Biochemist: This site on a DinB family protein from Planctomycetota mixes polar histidines with tryptophans and aliphatic side chains. How does a nanobody cover the greasy surfaces while satisfying the hydrogen-bonding groups among them?

The target sequence is: MSVSSTSIASIMLPEFDREMACTRKILEKVPADKLEWKANESLHTLGWNANHVAEIVGWTQFIIDEDVFNLAPVDGPAYETPSLSDPAKIIEAFDQNVSLARAALERTSDETMGEMWTMKAGEQTLMTITKGECLRTWVFNHTVHHRGILSVYLRMLGVADATAYG

The starting nanobody is: ELQLVESGGGLVQAGGSLTVSCAASGDDIPLYNLGWSRQAPGKERELVAEIDVIGKTNYADTVKGRFTISRDNAKNTLYLQMNSLKPEDTAMYYCAAEPFIDGDSLDHWGQGTQVTVSG

The predicted pose of the binder on its target:
Amino acid sequence: MSVSSTSIASIMLPEFDREMACTRKILEKVPADKLEWKANESLHTLGWNANHVAEIVGWTQFIIDEDVFNLAPVDGPAYETPSLSDPAKIIEAFDQNVSLARAALERTSDETMGEMWTMKAGEQTLMTITKGECLRTWVFNHTVHHRGILSVYLRMLGVADATAYG
Amino acid sequence: ELQLVESGGGLVQAGGSLTVSCAASGDDIPLYNLGWSRQAPGKERELVAEIDVIGKTNYADTVKGRFTISRDNAKNTLYLQMNSLKPEDTAMYYCAAEPFIDGDSLDHWGQGTQVTVSG
């Protein structure tokens, strides 16, 4: 029998499952006829926030599997945030992203989590950070941040039970 | 803490051009979405132009084709080139920033620089 050790992924996986289930609950509440609604003119629309919440988790496997992400590569199209206009399609995209992300978290290692990841725009380096810290900040925390915003917007629109944890 | 200081405002005749600048300090701007807003006396502040971390731009309809936003991350500076200026462009111009990760609105503003278009 082996003595097990606690890996970063083994701590993150239960959190991932709980938080993505909570996130899905909020996405399920998004009304199809309100995607263009704004809380005020300086804020993003409800639809933008829903798309972004679904998008963030989709970065997971690329952070794990690649060392560099270029938002605006010289020889290809610039990265574009999705703008799906159907909440069912947004949820479908979210579910696909969660499945791929979970698989990447299951197969990764503490050695990989300690490797550097770089975000670029063209030739400009925007940041370099460990893959583990990138996942913590730009995927996990970032999902909770935007999900919290989405929850508040749904409540402003009168949507019942727009809560992530309960 | 990010601090923003606008400069380059002044008096210009209608049809003229002017560039305003925003120098950032206390933090580096590559991970910030940036923008310009303006406020004329007695009016609400309005977003004029924005540029995100990858250089994608967006403009208010009232300035499209006349104004150009740009960023120089190496100099930690944001610019607004204003061409074909009209009297209604007269306003205090503010640069604004938000961290890319927040993505909600451009909430940090400098003290502004006055642009006055006469004629």
């Amino acid at each position: 029998m082996s003595v097990s050790s606690t890996s970063i992924a083994s701590i993150m996986l239960p959190e991932f499952d709980r938080e993505m289930a909570c996130t899905r609950k909020i996405l399920e509440k998004v009304p199809a006829d309100k995607l263009e609604w704004k809380a005020n003119e300086s804020l993003h629309t409800l639809g933008w926030n829903a798309n972004h919440v679904a998008e963030i988790v989709g970065w997971t496997q690329f952070i794990i599997d690649e060392d560099v992400f270029n938002l605006a590569p010289v020889d290809g199209p610039a990265y574009e945030t999705p703008s799906l206009s159907d909440p069912a399609k947004i949820i479908e995209a979210f579910d696909q992203n969660v499945s791929l992300a979970r698989a990447a978290l299951e197969r990764t290692s503490d050695e990989t989590m300690g490797e550097m990841w770089t975000m670029k725009a063209g030739e400009q380096t925007l940041m370099t950070i460990t893959k583990g810290e990138c996942l913590r900040t730009w995927v996990f925390n970032h999902t909770v941040h935007h999900r919290g915003i989405l929850s508040v917007y749904l409540r402003m629109l009168g949507v019942a039970d727009a809560t992530a944890y309960g | 803490e990010l601090q923003l200081v606008e400069s380059g405002g002044g008096l210009v005749q209608a049809g003229g051009s002017l560039t305003v600048s925003c120098a950032a300090s206390g933090d580096d701007i590559p991970l910030y979405n940036l923008g310009w807003s303006r406020q004329a006396p007695g009016k609400e502040r309005e977003l004029v132009a924005e540029i995100d971390v990858i250089g994608k731009t967006n403009y208010a309809d009232t300035v499209k084709g006349r104004f150009t936003i740009s960023r120089d991350n190496a100099k930690n500076t944001l610019y607004l080139q204003m061409n074909s200026l009209k009297p209604e462009d007269t306003a205090m111009y503010y640069c604004a920033a938000e961290p890319f990760i927040d993505g909600d609105s451009l909430d940090h503003w400098g003290q502004g620089t006055q642009v006055t278009v006469s004629g």

Structural biologist: We can compare variants, though every structure and outcome here is computed, not measured. Numbering runs sequentially along each chain, without an antibody scheme.

Biochemist: Take L31F+D102H. In the binder's CDR1, L31 touches target M127 and W138, while D102 in CDR3 has backbone hydrogen bonds with target H145 and H146.

Structural biologist: Predicted affinity is about the same, so the start remains the running best. F31 lies against target L126 instead, and H102 keeps only the H146 bond. Binder D104 picks up target H145, perhaps compensating.

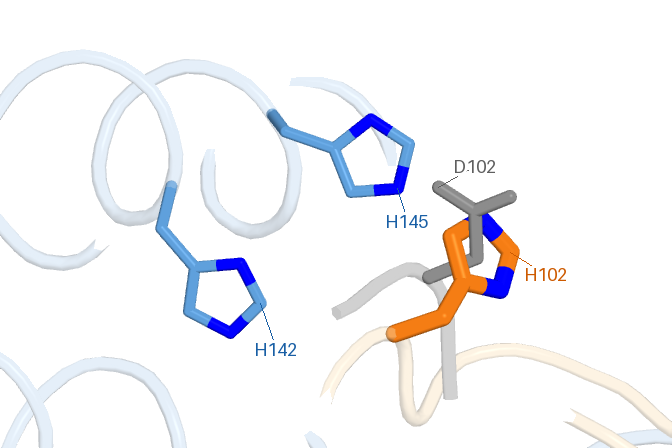
D102H beside target H142 and H145, with the old side chain gray, the new one orange and target residues blue. In every panel, a dashed line is a polar contact in that particular model; some don't hold up in repeat predictions, and the text doesn't count them.

Biochemist: What about I101P? The isoleucine touches target T137, W138 and H142, with a backbone hydrogen bond to H142.

Structural biologist: The modelled interface holds level. Proline loses T137, keeps the rest, and adds contact with target W59 and a backbone bond with H52. Its nonpolar ring seems an adequate substitute, but is not carried forward.

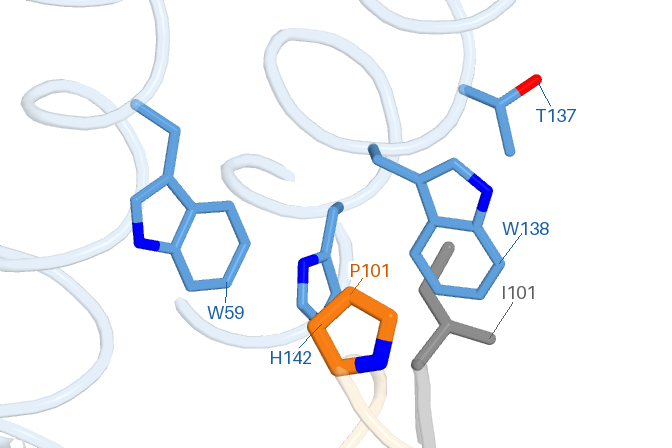
I101P with target W59, T137, W138 and H142.

Biochemist: In CDR2, K56 forms a salt bridge with target E80. What does K56Y do?

Structural biologist: It gives a predicted loss. Tyrosine cannot supply the positive charge, a plausible cause, but the variant cannot be placed reliably on the target, so its contacts are unknown.

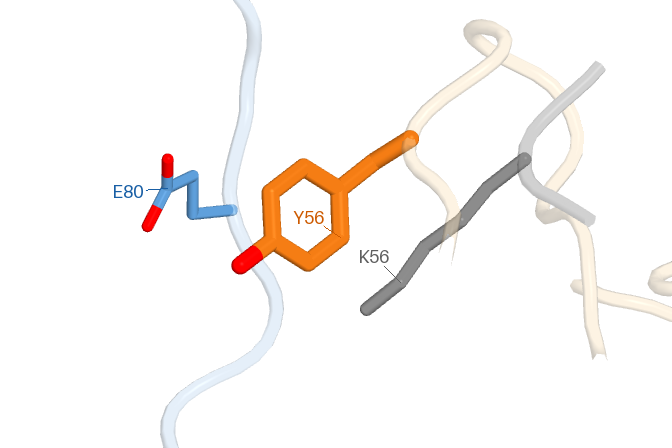
K56Y with target E80.

Biochemist: And V53K, where the CDR2 valine grazes target L71, A121 and L126?

Structural biologist: Predicted affinity falls. The binding geometry is again uncertain, although a charged lysine may be unwelcome among those nonpolar neighbors.

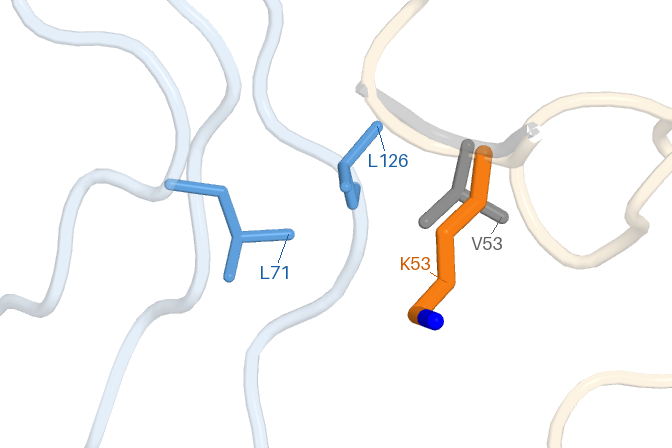
V53K laid onto the earlier design's pose, with target L71 and L126.

Biochemist: F100S+S105P changes CDR3 twice. F100 rests on target W138, and S105 only brushes target S42 and L43.

Structural biologist: The prediction hardly moves. S100 makes little contact with W138, P105 settles against L43, and binder D104 leaves target I149. Gains and losses may cancel.

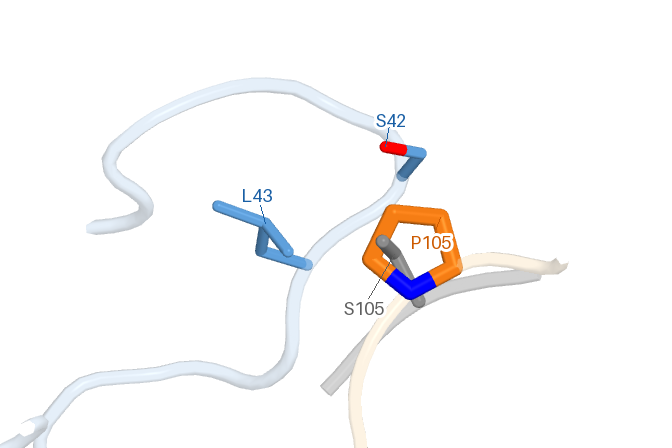
S105P with target S42 and L43.

Biochemist: How about I101F+D104E? I101 sits against target T137, W138 and H142, and D104 against target I149.

Structural biologist: Expected affinity is essentially unchanged. F101 still covers W138 and H142, with its backbone bond now to target H146. The longer E104 keeps I149 and hydrogen-bonds to target N49 and Y153, so extra bonds need not mean a better design.

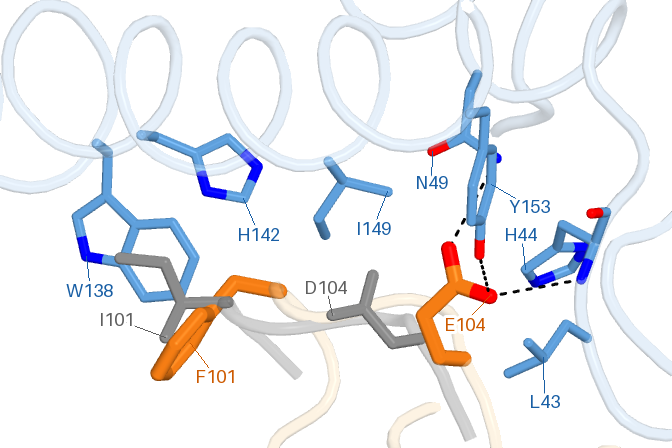
I101F+D104E with target L43, H44, N49, W138, H142, I149 and Y153.

Biochemist: What if F100M alone replaces the ring lying on target W138?

Structural biologist: That is predicted to be neutral. Methionine only skims W138, suggesting that this aromatic contact is dispensable. The start is still the running best.

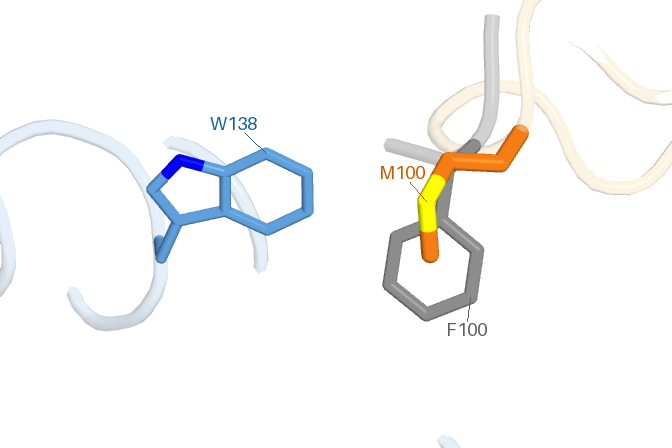
F100M with target W138.

Biochemist: And S105Q, lengthening the serine at the edge of target S42 and L43?

Structural biologist: No appreciable change is predicted. Glutamine leans on S42, apparently too modest a contact to matter.

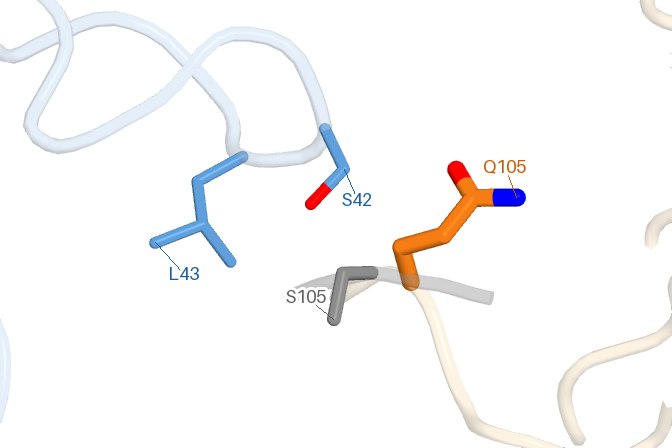
S105Q with target S42 and L43.

Biochemist: D102S+S105G alters that same serine, along with the aspartate that has backbone bonds with target H145 and H146.

Structural biologist: This is a large predicted gain, and it becomes the running best. S102 keeps the H146 bond, while G105 lightly touches target S42, L43 and H44. Binder E98 now hydrogen-bonds to target H44, and binder D104 trades target I149 for packing and a hydrogen bond with H145, although binder I101 loses its packing against target H142. Removing a charge and freeing the backbone may let CDR3 settle better, but neither replacement can be credited separately.

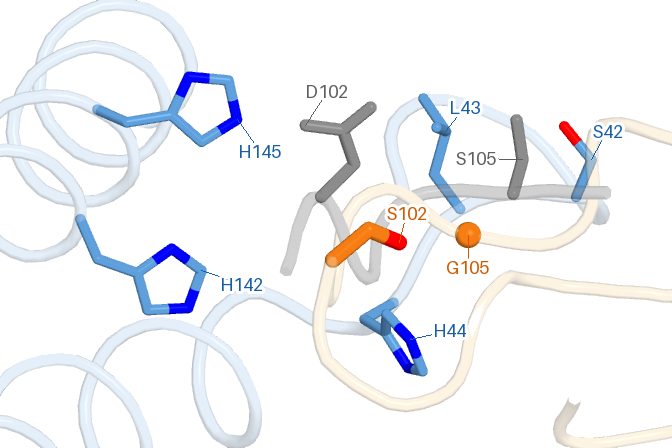
D102S+S105G with target S42, L43, H44, H142 and H145.

Biochemist: On that background, CDR2's I54 contacts target L71 and A72. What follows from I54W?

Structural biologist: The modelled interface deteriorates. Tryptophan keeps L71 and reaches target A78, Y79 and T81, but gives up A72. The smaller isoleucine may fit this loop better, and it stays.

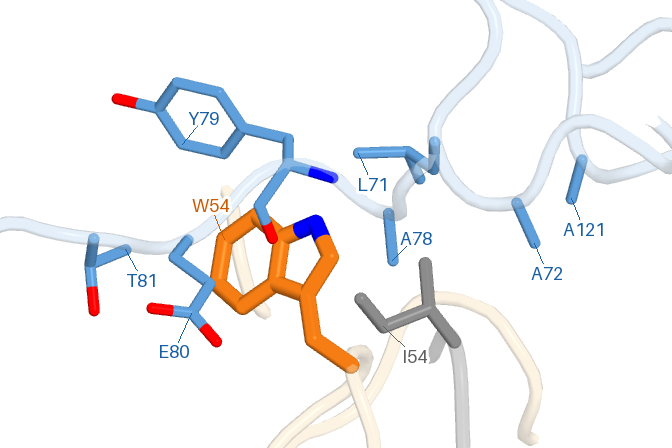
I54W with target L71, A72, A78, Y79, E80, T81 and A121.

Biochemist: Consider L31M+E98D. L31 now touches target L126, and E98 has its hydrogen bond to target H44.

Structural biologist: Predicted affinity falls sharply. M31 contacts target M119, L126 and W138, but D98 scarcely reaches H44. Aspartate is one methylene shorter, probably too short for that bond, though the methionine could share the blame.

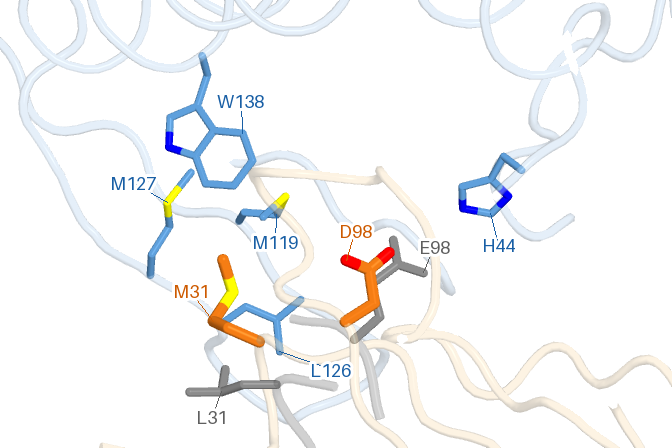
L31M+E98D with target H44, M119, L126, M127 and W138.

Biochemist: L106 in CDR3 bonds to target S42, backbone to backbone. What about L106V?

Structural biologist: It is expected to enhance affinity, and joins the running best. Valine keeps the bond and also nestles against S42. Binder framework residues engage too, with R45 touching target E41 and W109 hydrogen-bonding to target S42. Binder K56 regains its salt bridge with target E80, while binder I101 loses its backbone bond with target H142. Beta-branched valine favors an extended backbone, which may help align this stretch with the target loop.

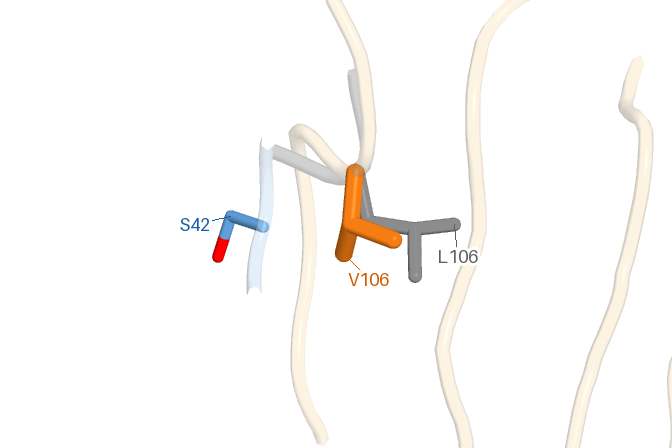
L106V with target S42.

Biochemist: And D104W, where the aspartate both touches and hydrogen-bonds to target H145?

Structural biologist: A predicted loss follows. Tryptophan contacts target L43, I149 and Y153 and makes a backbone bond with H44. However, the H145 interactions disappear, as does the bond between binder S102 and target H146. The added hydrophobic surface seems not to repay those polar losses.

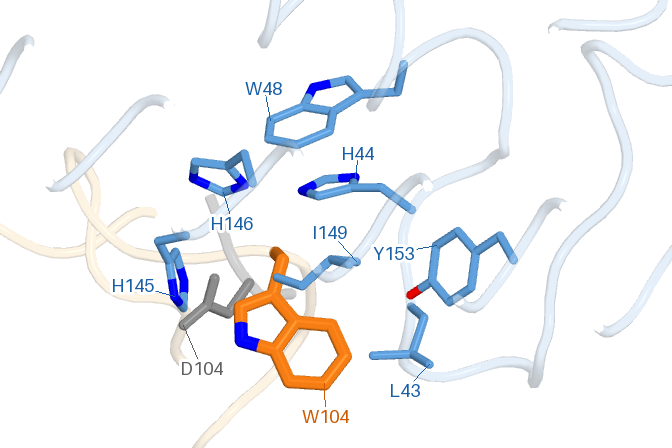
D104W with target L43, H44, W48, H145, H146, I149 and Y153.

Biochemist: P99 in CDR3 has no consistent contact with the target. What happens with P99F?

Structural biologist: Predicted affinity rises, making this the running best. Phenylalanine has no stable target partner either, so direct contact does not explain it. Elsewhere, binder P30, V53 and I101 gain packing against target Q124, L126 and W59, respectively. Replacing proline may let the loops adjust.

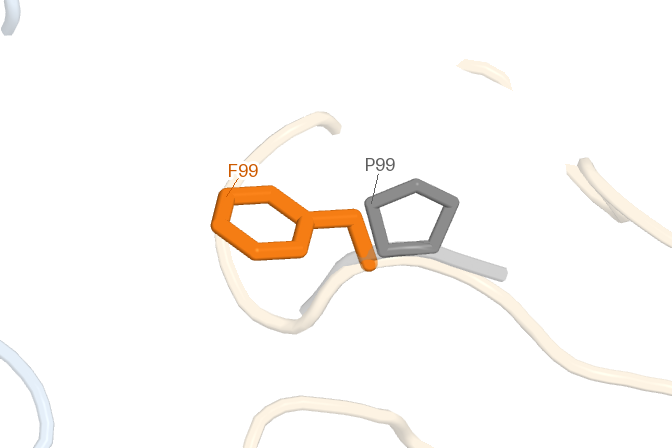
P99F, with no target residue close enough to be drawn.

Biochemist: What of S102L+G105K? S102 has its backbone bond with target H146, and G105 skims target S42, L43 and H44.

Structural biologist: The modelled interface deteriorates badly. L102 keeps the bond and K105 presses against all three loop residues, but binder E98 loses its bond to target H44, and binder R45 and P30 lose their packing. Added bulk may displace neighboring contacts, though the two replacements cannot be separated.

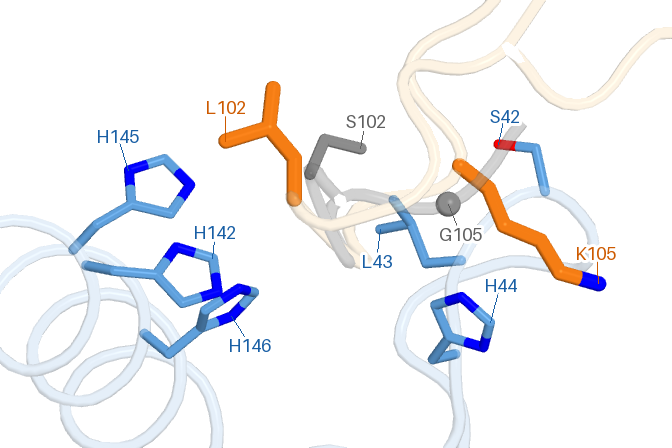
S102L+G105K with target S42, L43, H44, H142, H145 and H146.

Biochemist: And G105L+V106L, changing that glycine and the valine that touches and bonds to target S42?

Structural biologist: The pair is expected to reduce affinity greatly. L105 lies against target L43 and H44, but L106 disengages, and binder R45, E98 and W109 lose their respective interactions with target E41, H44 and S42. Leucine at 106 makes the backbone bond when glycine precedes it, so crowding at 105 plausibly adds to the cost of losing valine.

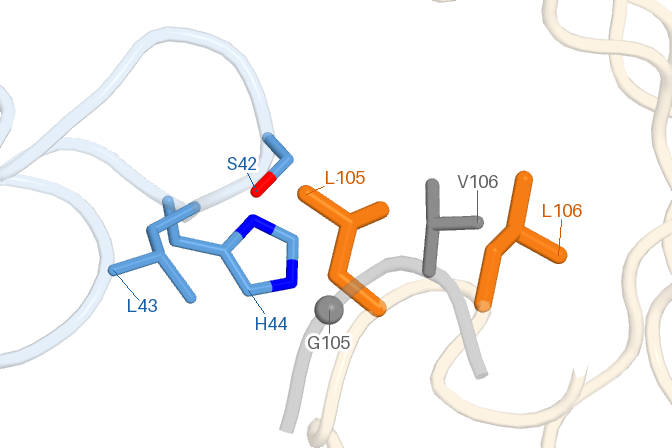
G105L+V106L with target S42, L43 and H44.

Biochemist: Binder G103 sits loosely among target H44, W48, N49, H52 and H146. How does G103D fare?

Structural biologist: Predicted affinity falls. Aspartate contacts W48 and H52 and hydrogen-bonds to H52, but binder V53 and I101 lose their packing against target L126 and W59. Accommodating a carboxylate here may shift the binder away from those surfaces.

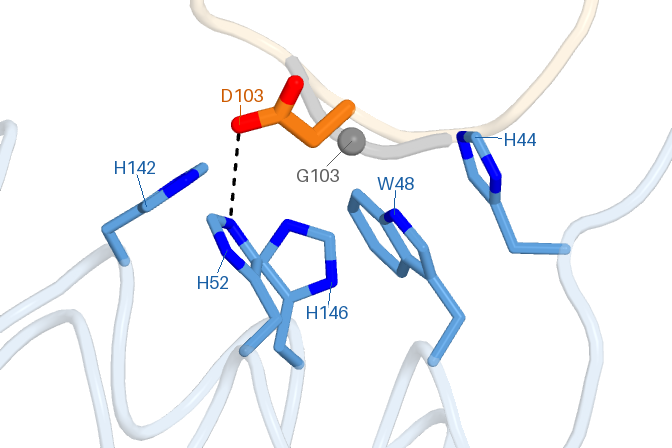
G103D with target H44, W48, H52, H142 and H146.

Biochemist: Which design is best overall?

Structural biologist: The one carrying P99F+D102S+S105G+L106V, a large predicted gain over the start, with a confidently modelled interface.

Its sequence is: ELQLVESGGGLVQAGGSLTVSCAASGDDIPLYNLGWSRQAPGKERELVAEIDVIGKTNYADTVKGRFTISRDNAKNTLYLQMNSLKPEDTAMYYCAAEFFISGDGVDHWGQGTQVTVSG

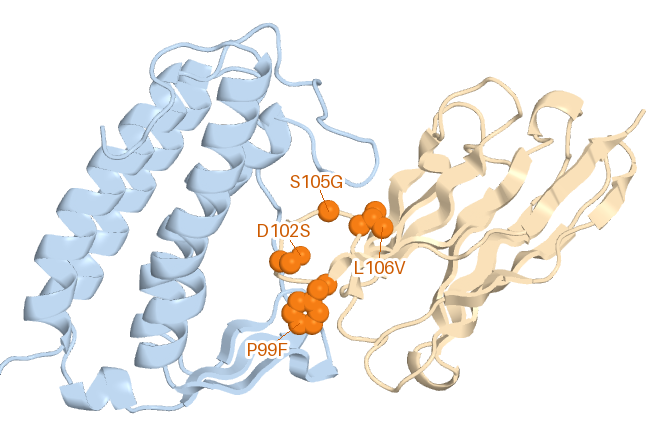
The whole final complex, with the target pale blue, the binder pale orange and side chains that differ from the start as orange spheres.

Biochemist: So what does this target want from a binder?

Structural biologist: The predictions favor a CDR3 that hydrogen-bonds to the histidines. Binder E98 reaches target H44, binder D104 engages target H145, and binder I101 and S102 have backbone bonds with target H142 and H146. Small residues suit 102, 103 and 105, with valine at 106 beside target S42. Framework R45 and W109 hold target E41 and S42, and phenylalanine at 99 appears to help indirectly.

Around this, the predictions favor nonpolar packing and a charge pair: binder L31, V53 and F100 on target L126, binder I54 on target L71, binder I101 on target W59 and W138, and binder K56 opposite target E80. Positions 100 and 101 tolerate some variety, at least in the starting design.

They disfavor lysine at 53, tyrosine at 56, tryptophan at 54 or 104, and aspartate at 103. Paired replacements also caution against shortening E98 or putting bulk in place of G105. A larger side chain often gains contacts of its own here while costing the binder others.